Side-chain changes in an antibody Fv against an Oceanobacillus helix-turn-helix protein

The starting design is an antibody Fv whose heavy-chain and light-chain loops sit across helices and neighboring loops of its target, a helix-turn-helix protein from Oceanobacillus.

Target sequence: MSEIGDKLKKLREENGYTPEEIARELHFTKSVVWSYELGKREPSPKHLCQMAQLFGVTVDDILKEEKHKIVIDLQLDKTWEDYKLFVGHMELSKAEVEDAILLIKARRMVKSQTERRLNGSYGRRH

Starting design: VH: QITLKESGPTLVKPTQTLTLTCTFSGFSLTTPYTQVSWIRQPPGKALEWLALIDSDGDKYNNPSLKSRLTVTKDTSKNQVVLTMTNMDPVDTATYYCARSDYRDDFEYWGQGTLVTVSS VL: DIQMTQSPSSLSTSVGDRVTITCRASQGIESELAWYQQKPGKAPKLLIYEASSLQSGVASRFSGSGSGTDFTFTISSLQPEDVATYFCQQKLYIPYTFGQGTKLEIK

Residues are numbered sequentially along each chain, not by an antibody numbering scheme. All structures and effects described here are computed predictions, untested by experiment.

Heavy-chain Tyr33, Gln35, Asp54 and Tyr102 gather around target Trp34, while heavy-chain Asp54, Asp56 and Asp58 form salt bridges with target Lys30. Both target residues lie in helical structure. Light-chain CDR-L3 runs along the target loop from His27 to Thr29, and light-chain Glu32 and Glu50 pair with target Arg41 in another loop.

Step 1 makes the change heavy-chain Tyr60→Arg in CDR-H2, for which the model output is improved binding. The tyrosine rests against target Glu20 and Lys30, whereas the arginine lies against target Arg24, and heavy-chain Lys59 gains a backbone hydrogen bond to that residue. Like charges also approach each other: the arginines are close, and heavy-chain Asp54 and Asp58 are near target Glu20. These mixed contacts do not readily explain the gain. The variant becomes the current lead, on which the next change is made.

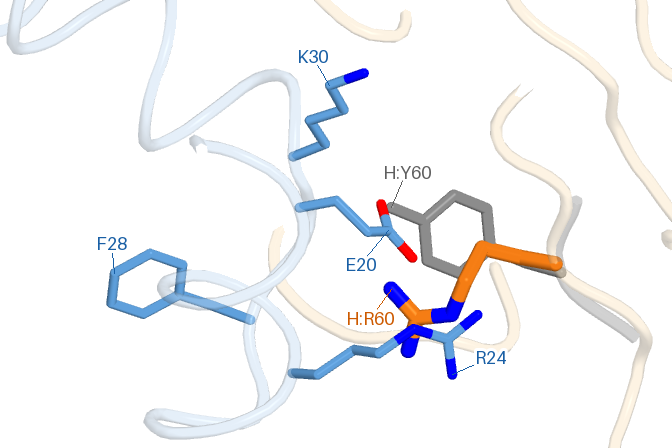
Heavy-chain Tyr60→Arg, with the old side chain in gray, the new one in orange, and target Glu20, Arg24, Phe28 and Lys30 in blue. Throughout, dashed lines are the polar contacts of just the one model drawn; some don't hold up in repeat predictions, and the text doesn't count them.

As a variant of the current lead, heavy-chain Asp56→Leu in step 2 is predicted to be a far weaker binder. The CDR-H2 aspartate forms a salt bridge with target Lys30, which a hydrocarbon side chain cannot do. That loss is a plausible cause, but the variant cannot be placed reliably on the target, so its contacts are unknown. Asp56 stays.

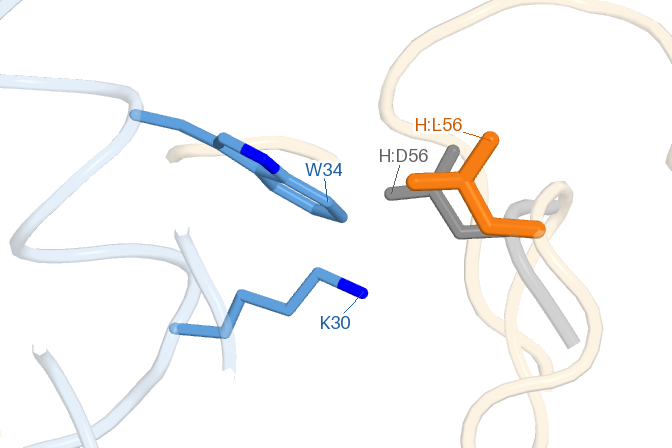
Heavy-chain Asp56→Leu, with target Lys30 and Trp34.

When introduced in step 3, light-chain Ile94→Tyr improves predicted binding. Both side chains reach from CDR-L3 to lie against target Thr29, but tyrosine also hydrogen bonds to the backbone of target Lys30. Adding a polar contact while keeping the packing may account for the gain. Tyr94 joins the current lead.

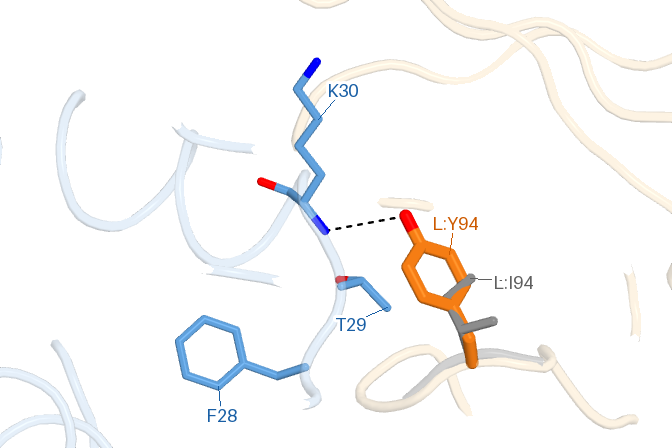
Light-chain Ile94→Tyr, with target Phe28, Thr29 and Lys30.

In step 4, the model output for light-chain Tyr94→His is essentially unaltered binding. The tyrosine's contacts give way to a hydrogen bond between the histidine's backbone and that of target His27. Heavy-chain Arg60 gains a hydrogen bond to the backbone of target Phe28, and light-chain Glu30 to target His47, while light-chain Tyr93 loses its packing with target His27. Gains and losses may roughly cancel, and the current lead keeps Tyr94.

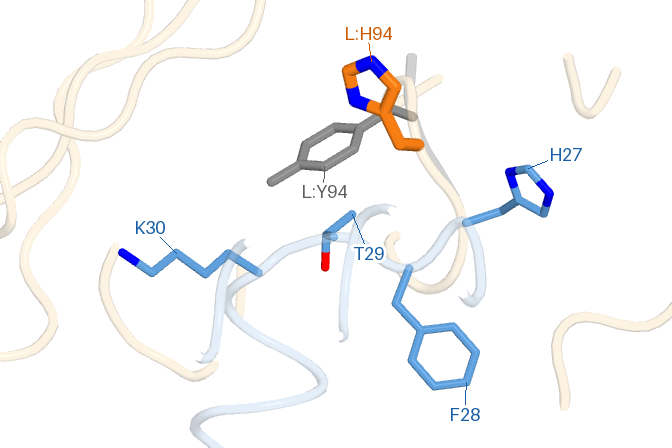
Light-chain Tyr94→His, with target His27, Phe28, Thr29 and Lys30.

The variant of step 5, heavy-chain Arg60→Gln, is expected to be a weaker binder than the current lead. In that lead, Arg60 forms a salt bridge with target Glu20 as well as lying against target Arg24. Glutamine offers only a hydrogen bond to Glu20, which suggests that arginine's charge and reach outweigh the repulsion from Arg24. Arg60 is retained.

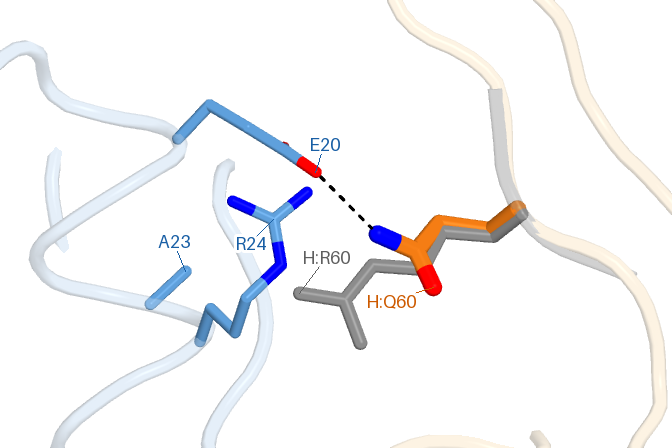
Heavy-chain Arg60→Gln, with target Glu20, Ala23 and Arg24.

Introduced in step 6, heavy-chain Asp56→Gln impairs modelled binding. Glutamine still reaches target Lys30, but with a hydrogen bond in place of the salt bridge. Taken with the larger loss for leucine, this implies that a polar group is only a partial substitute for a negative charge here. Asp56 again stays.

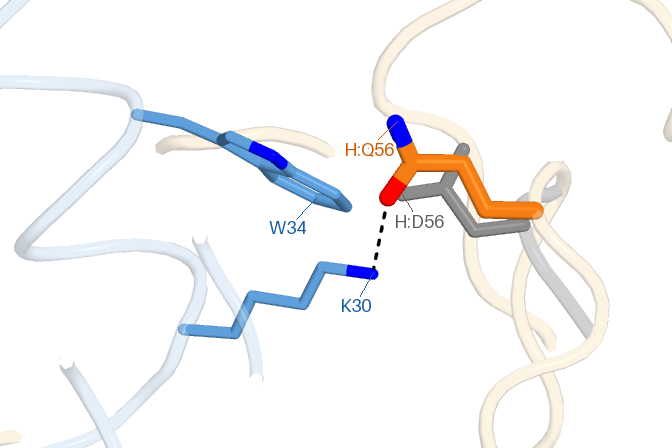
Heavy-chain Asp56→Gln, with target Lys30 and Trp34.

For heavy-chain Tyr33→Leu in step 7, the model indicates impaired binding. Leucine at this CDR-H1 position touches target Trp34 and Leu38 just as tyrosine does, so the contact partners alone do not explain the loss. A broad aromatic ring may cover this hydrophobic patch better than a branched side chain. The change is set aside.

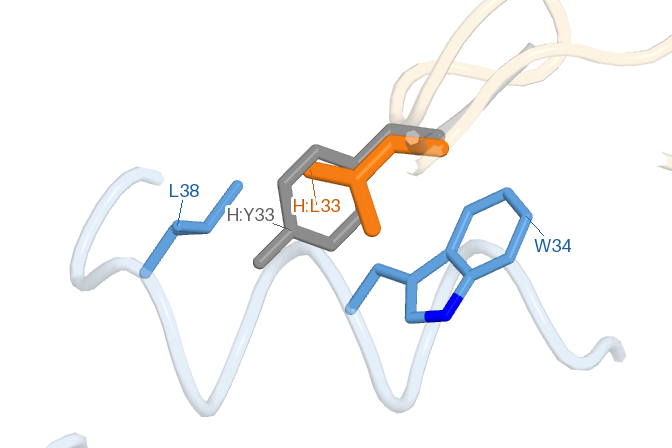
Heavy-chain Tyr33→Leu, with target Trp34 and Leu38.

As a variant of the current lead, light-chain Glu32→Tyr in step 8 is predicted to be a stronger binder. The CDR-L1 glutamate lies against target Arg41 and forms a salt bridge with it. Tyrosine gives up the charge but packs against target Val32 as well as Arg41, and hydrogen bonds to target Tyr36 and Arg41. Elsewhere, heavy-chain Tyr102 trades a backbone hydrogen bond to target Ser35 for packing. The new ring's wider contact probably repays the lost salt bridge, particularly as light-chain Glu50 still supplies a counter-charge. Tyr32 is carried forward.

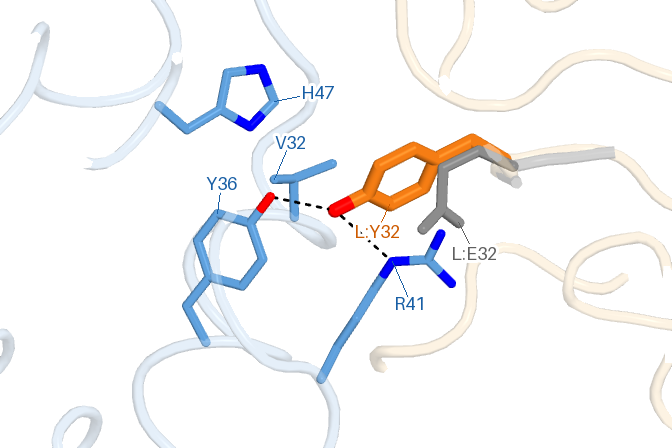
Light-chain Glu32→Tyr, with target Val32, Tyr36, Arg41 and His47.

When made in step 9, light-chain Tyr96→Leu has little effect on computed binding. The CDR-L3 tyrosine rests on target Thr29, which leucine only grazes. Light-chain Lys91 gains a backbone hydrogen bond to that threonine, while heavy-chain Gln35 and Asp101 lose hydrogen bonds to target Ser31. The ring appears dispensable, but the current lead keeps it.

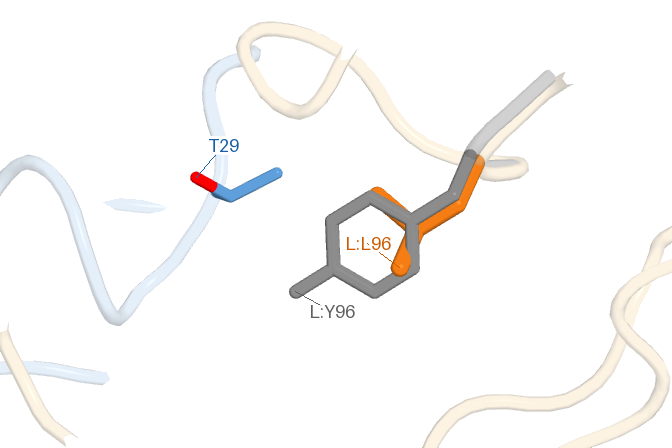
Light-chain Tyr96→Leu, with target Thr29.

Step 10 combines heavy-chain Tyr33→Ile with light-chain Glu30→Thr, and the model output is impaired binding. Isoleucine keeps contact with target Trp34 and Leu38. In CDR-L1, threonine loses the glutamate's hydrogen bond to target Ser44 and finds no lasting partner. The result fits a preference for a ring at heavy-chain position 33, but either change could be responsible, and neither is kept.

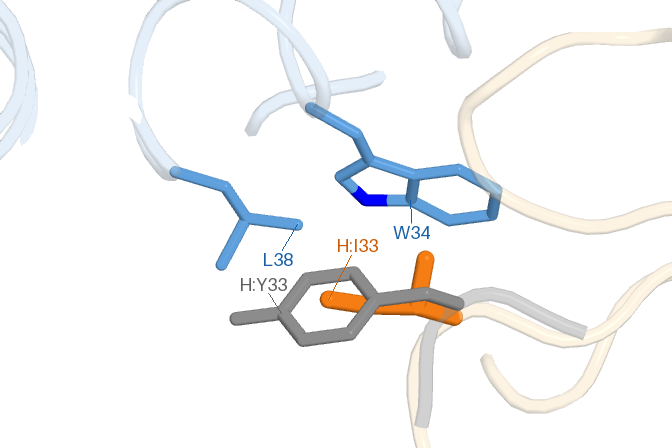
Heavy-chain Tyr33→Ile, with target Trp34 and Leu38.

The variant of step 11, heavy-chain Asp104→Gln with light-chain Glu30→Thr, is predicted to be a far weaker binder. Asp104 in CDR-H3 hydrogen bonds to target Thr29 and Ser31, whereas glutamine touches both but bonds only to Thr29. The light-chain bond to target Ser44 again disappears, as does the packing of heavy-chain Tyr102 against target Ser35. The loss exceeds that in step 10, which shares the threonine, so the longer glutamine may fit poorly, although it is not tested alone. Both changes are dropped.

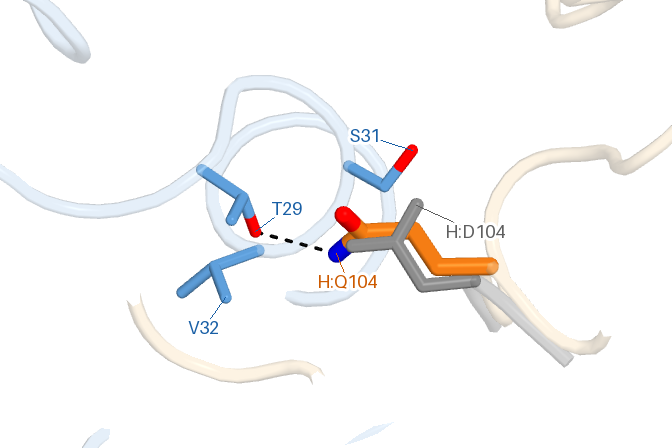
Heavy-chain Asp104→Gln, with target Thr29, Ser31 and Val32.

Introduced together in step 12, heavy-chain Asp104→Gly and light-chain Lys91→Tyr improve predicted binding. Glycine gives up the aspartate's hydrogen bonds and only brushes target Ser31. Heavy-chain Gln35 and Asp101 also lose their bonds to that serine, and heavy-chain Tyr102 its packing with target Ser35. In CDR-L3, where lysine scarcely reaches target Thr29 and Val32, tyrosine makes a backbone hydrogen bond to Thr29. Heavy-chain Lys59 bonds through its backbone to target Arg24. With so much contact lost, the gain is hard to explain; perhaps glycine leaves room for the loops to settle. Neither change can be credited alone, and both enter the current lead.

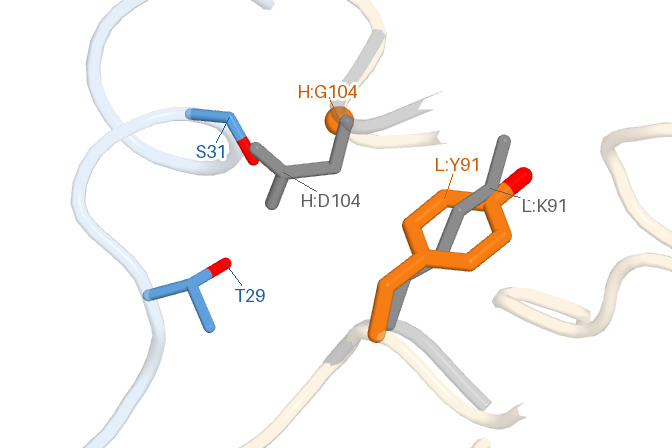
Heavy-chain Asp104→Gly and light-chain Lys91→Tyr, with target Thr29 and Ser31.

In step 13, the model output for light-chain Tyr32→Ala with light-chain Tyr94→Thr is impaired binding. Alanine loses the contacts with target Val32 and Tyr36 and hardly reaches target Arg41. Threonine exchanges the contacts with target Thr29 and Lys30 for hydrogen bonds to the backbone of target His27 and Phe28. Small side chains probably cannot replace the packing of these rings, though the share due to each is unknown. Both tyrosines stay.

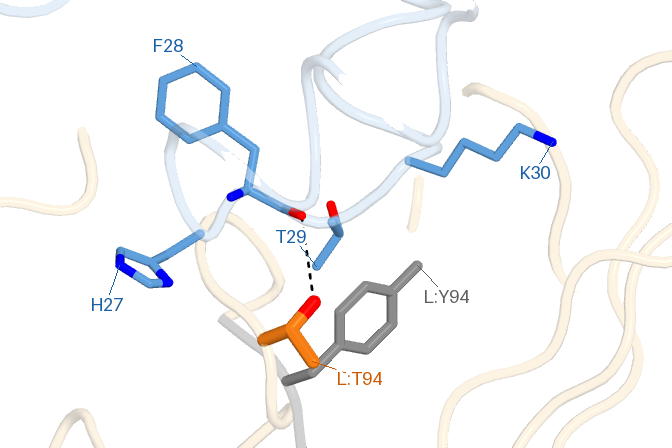
Light-chain Tyr94→Thr, with target His27, Phe28, Thr29 and Lys30.

As a variant of the current lead, light-chain Tyr93→Phe in step 14 is expected to bind about equally well. The CDR-L3 tyrosine leans on target His27, while phenylalanine makes only glancing contact with target His27 and Thr29. The hydroxyl and the closer packing therefore seem to contribute little. The current lead is unchanged.

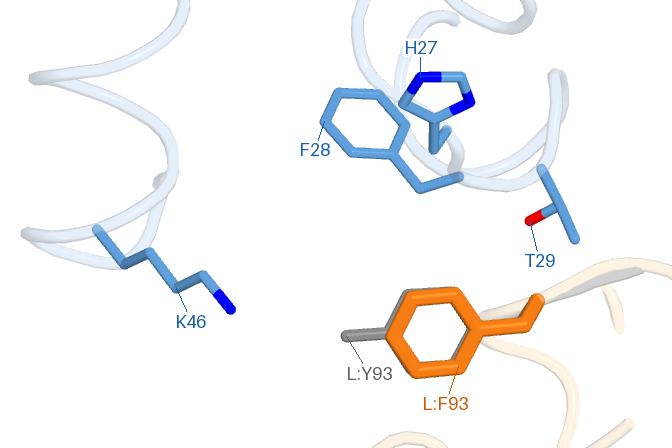
Light-chain Tyr93→Phe, with target His27, Phe28, Thr29 and Lys46.

When introduced in step 15, light-chain Ser31→Asn has no clear effect on modelled binding. Either small polar side chain hydrogen bonds from CDR-L1 to target Arg41, which probably explains the tolerance. Heavy-chain Lys59 loses its backbone bond to target Arg24 at no evident cost. The serine is retained.

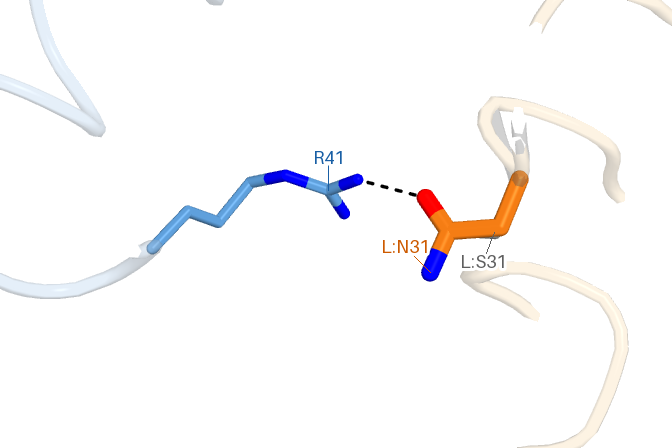
Light-chain Ser31→Asn, with target Arg41.

For light-chain Tyr94→Phe in step 16, the model indicates impaired binding. Without the hydroxyl, the residue loses its hydrogen bond to the backbone of target Lys30 and its packing against target Thr29, and instead pairs backbone to backbone with target His27. New contacts from light-chain Leu92 to target His47 and light-chain Tyr93 to target Lys46 apparently do not compensate. Histidine makes the same exchange without penalty, so the bond to Lys30 cannot be the whole explanation; the position may favor a ring that carries a polar group. Tyr94 stays.

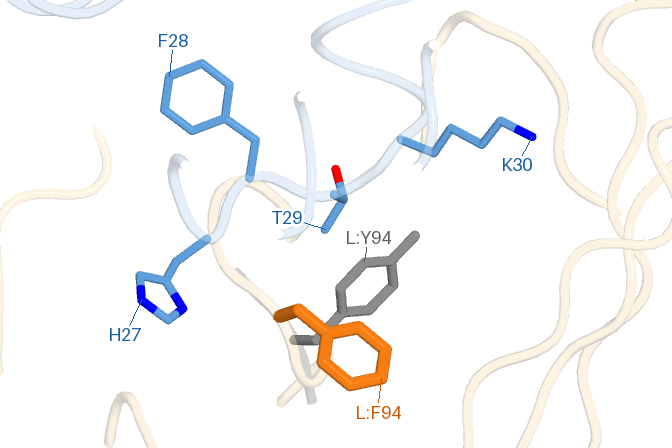
Light-chain Tyr94→Phe, with target His27, Phe28, Thr29 and Lys30.

The variant of step 17, heavy-chain Tyr102→Ala, is predicted to be about as effective a binder as the current lead. The CDR-H3 tyrosine spans target Trp34, Leu38 and Lys40, while alanine touches only Trp34. The outer contacts seem to add little, showing that a broad footprint need not mean a large contribution. The change is not adopted.

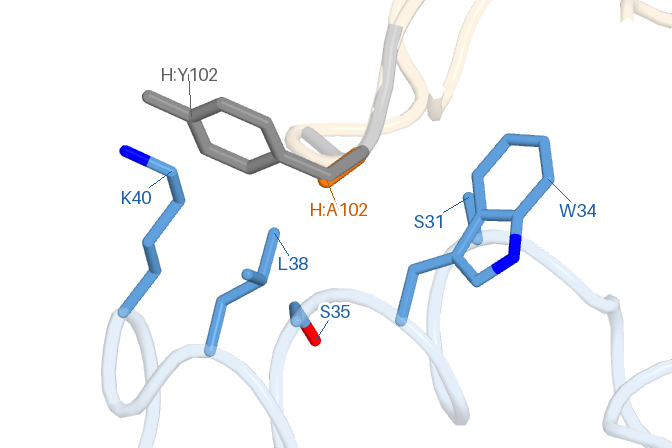
Heavy-chain Tyr102→Ala, with target Ser31, Trp34, Ser35, Leu38 and Lys40.

The best design of the series is the lead from step 12. It carries heavy-chain Tyr60→Arg and Asp104→Gly with light-chain Glu32→Tyr, Lys91→Tyr and Ile94→Tyr. It ranks far above the starting design in the predictions, and its interface is modelled with confidence.

Final design: VH: QITLKESGPTLVKPTQTLTLTCTFSGFSLTTPYTQVSWIRQPPGKALEWLALIDSDGDKRNNPSLKSRLTVTKDTSKNQVVLTMTNMDPVDTATYYCARSDYRGDFEYWGQGTLVTVSS VL: DIQMTQSPSSLSTSVGDRVTITCRASQGIESYLAWYQQKPGKAPKLLIYEASSLQSGVASRFSGSGSGTDFTFTISSLQPEDVATYFCQQYLYYPYTFGQGTKLEIK

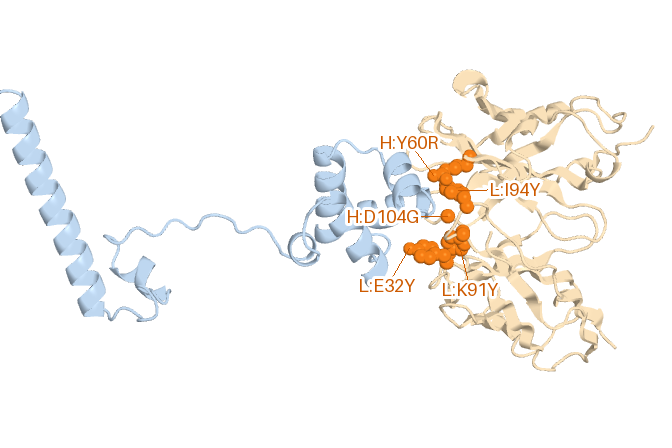
The whole final complex, with the target in pale blue, the binder in pale orange, and the side chains that differ from the start as orange spheres.

Against this target, the predictions favor matched charges and aromatic packing on the heavy-chain side. Target Lys30 is met by a cluster of aspartates, in which heavy-chain position 56 does best with its negative charge, and target Glu20 by arginine at heavy-chain position 60. Over target Trp34 and Leu38, tyrosine is preferred at heavy-chain position 33. On the light-chain side, they favor rings that can both pack and hydrogen bond: tyrosine at position 32, among target Val32, Tyr36 and Arg41, and tyrosine at position 94, beside target Thr29, with histidine a comparable alternative there. Heavy-chain Gly104 and light-chain Tyr91 are favored as a pair.

The modelled interface tolerates light-chain Asn31, Phe93 or Leu96, or heavy-chain Ala102, each taken singly. The predictions argue against neutral replacements for heavy-chain Asp56 or Arg60, an aliphatic side chain at heavy-chain position 33, and phenylalanine at light-chain position 94. They also disfavor shrinking light-chain Tyr32 and Tyr94 together, and strongly disfavor combining heavy-chain Gln104 with light-chain Thr30.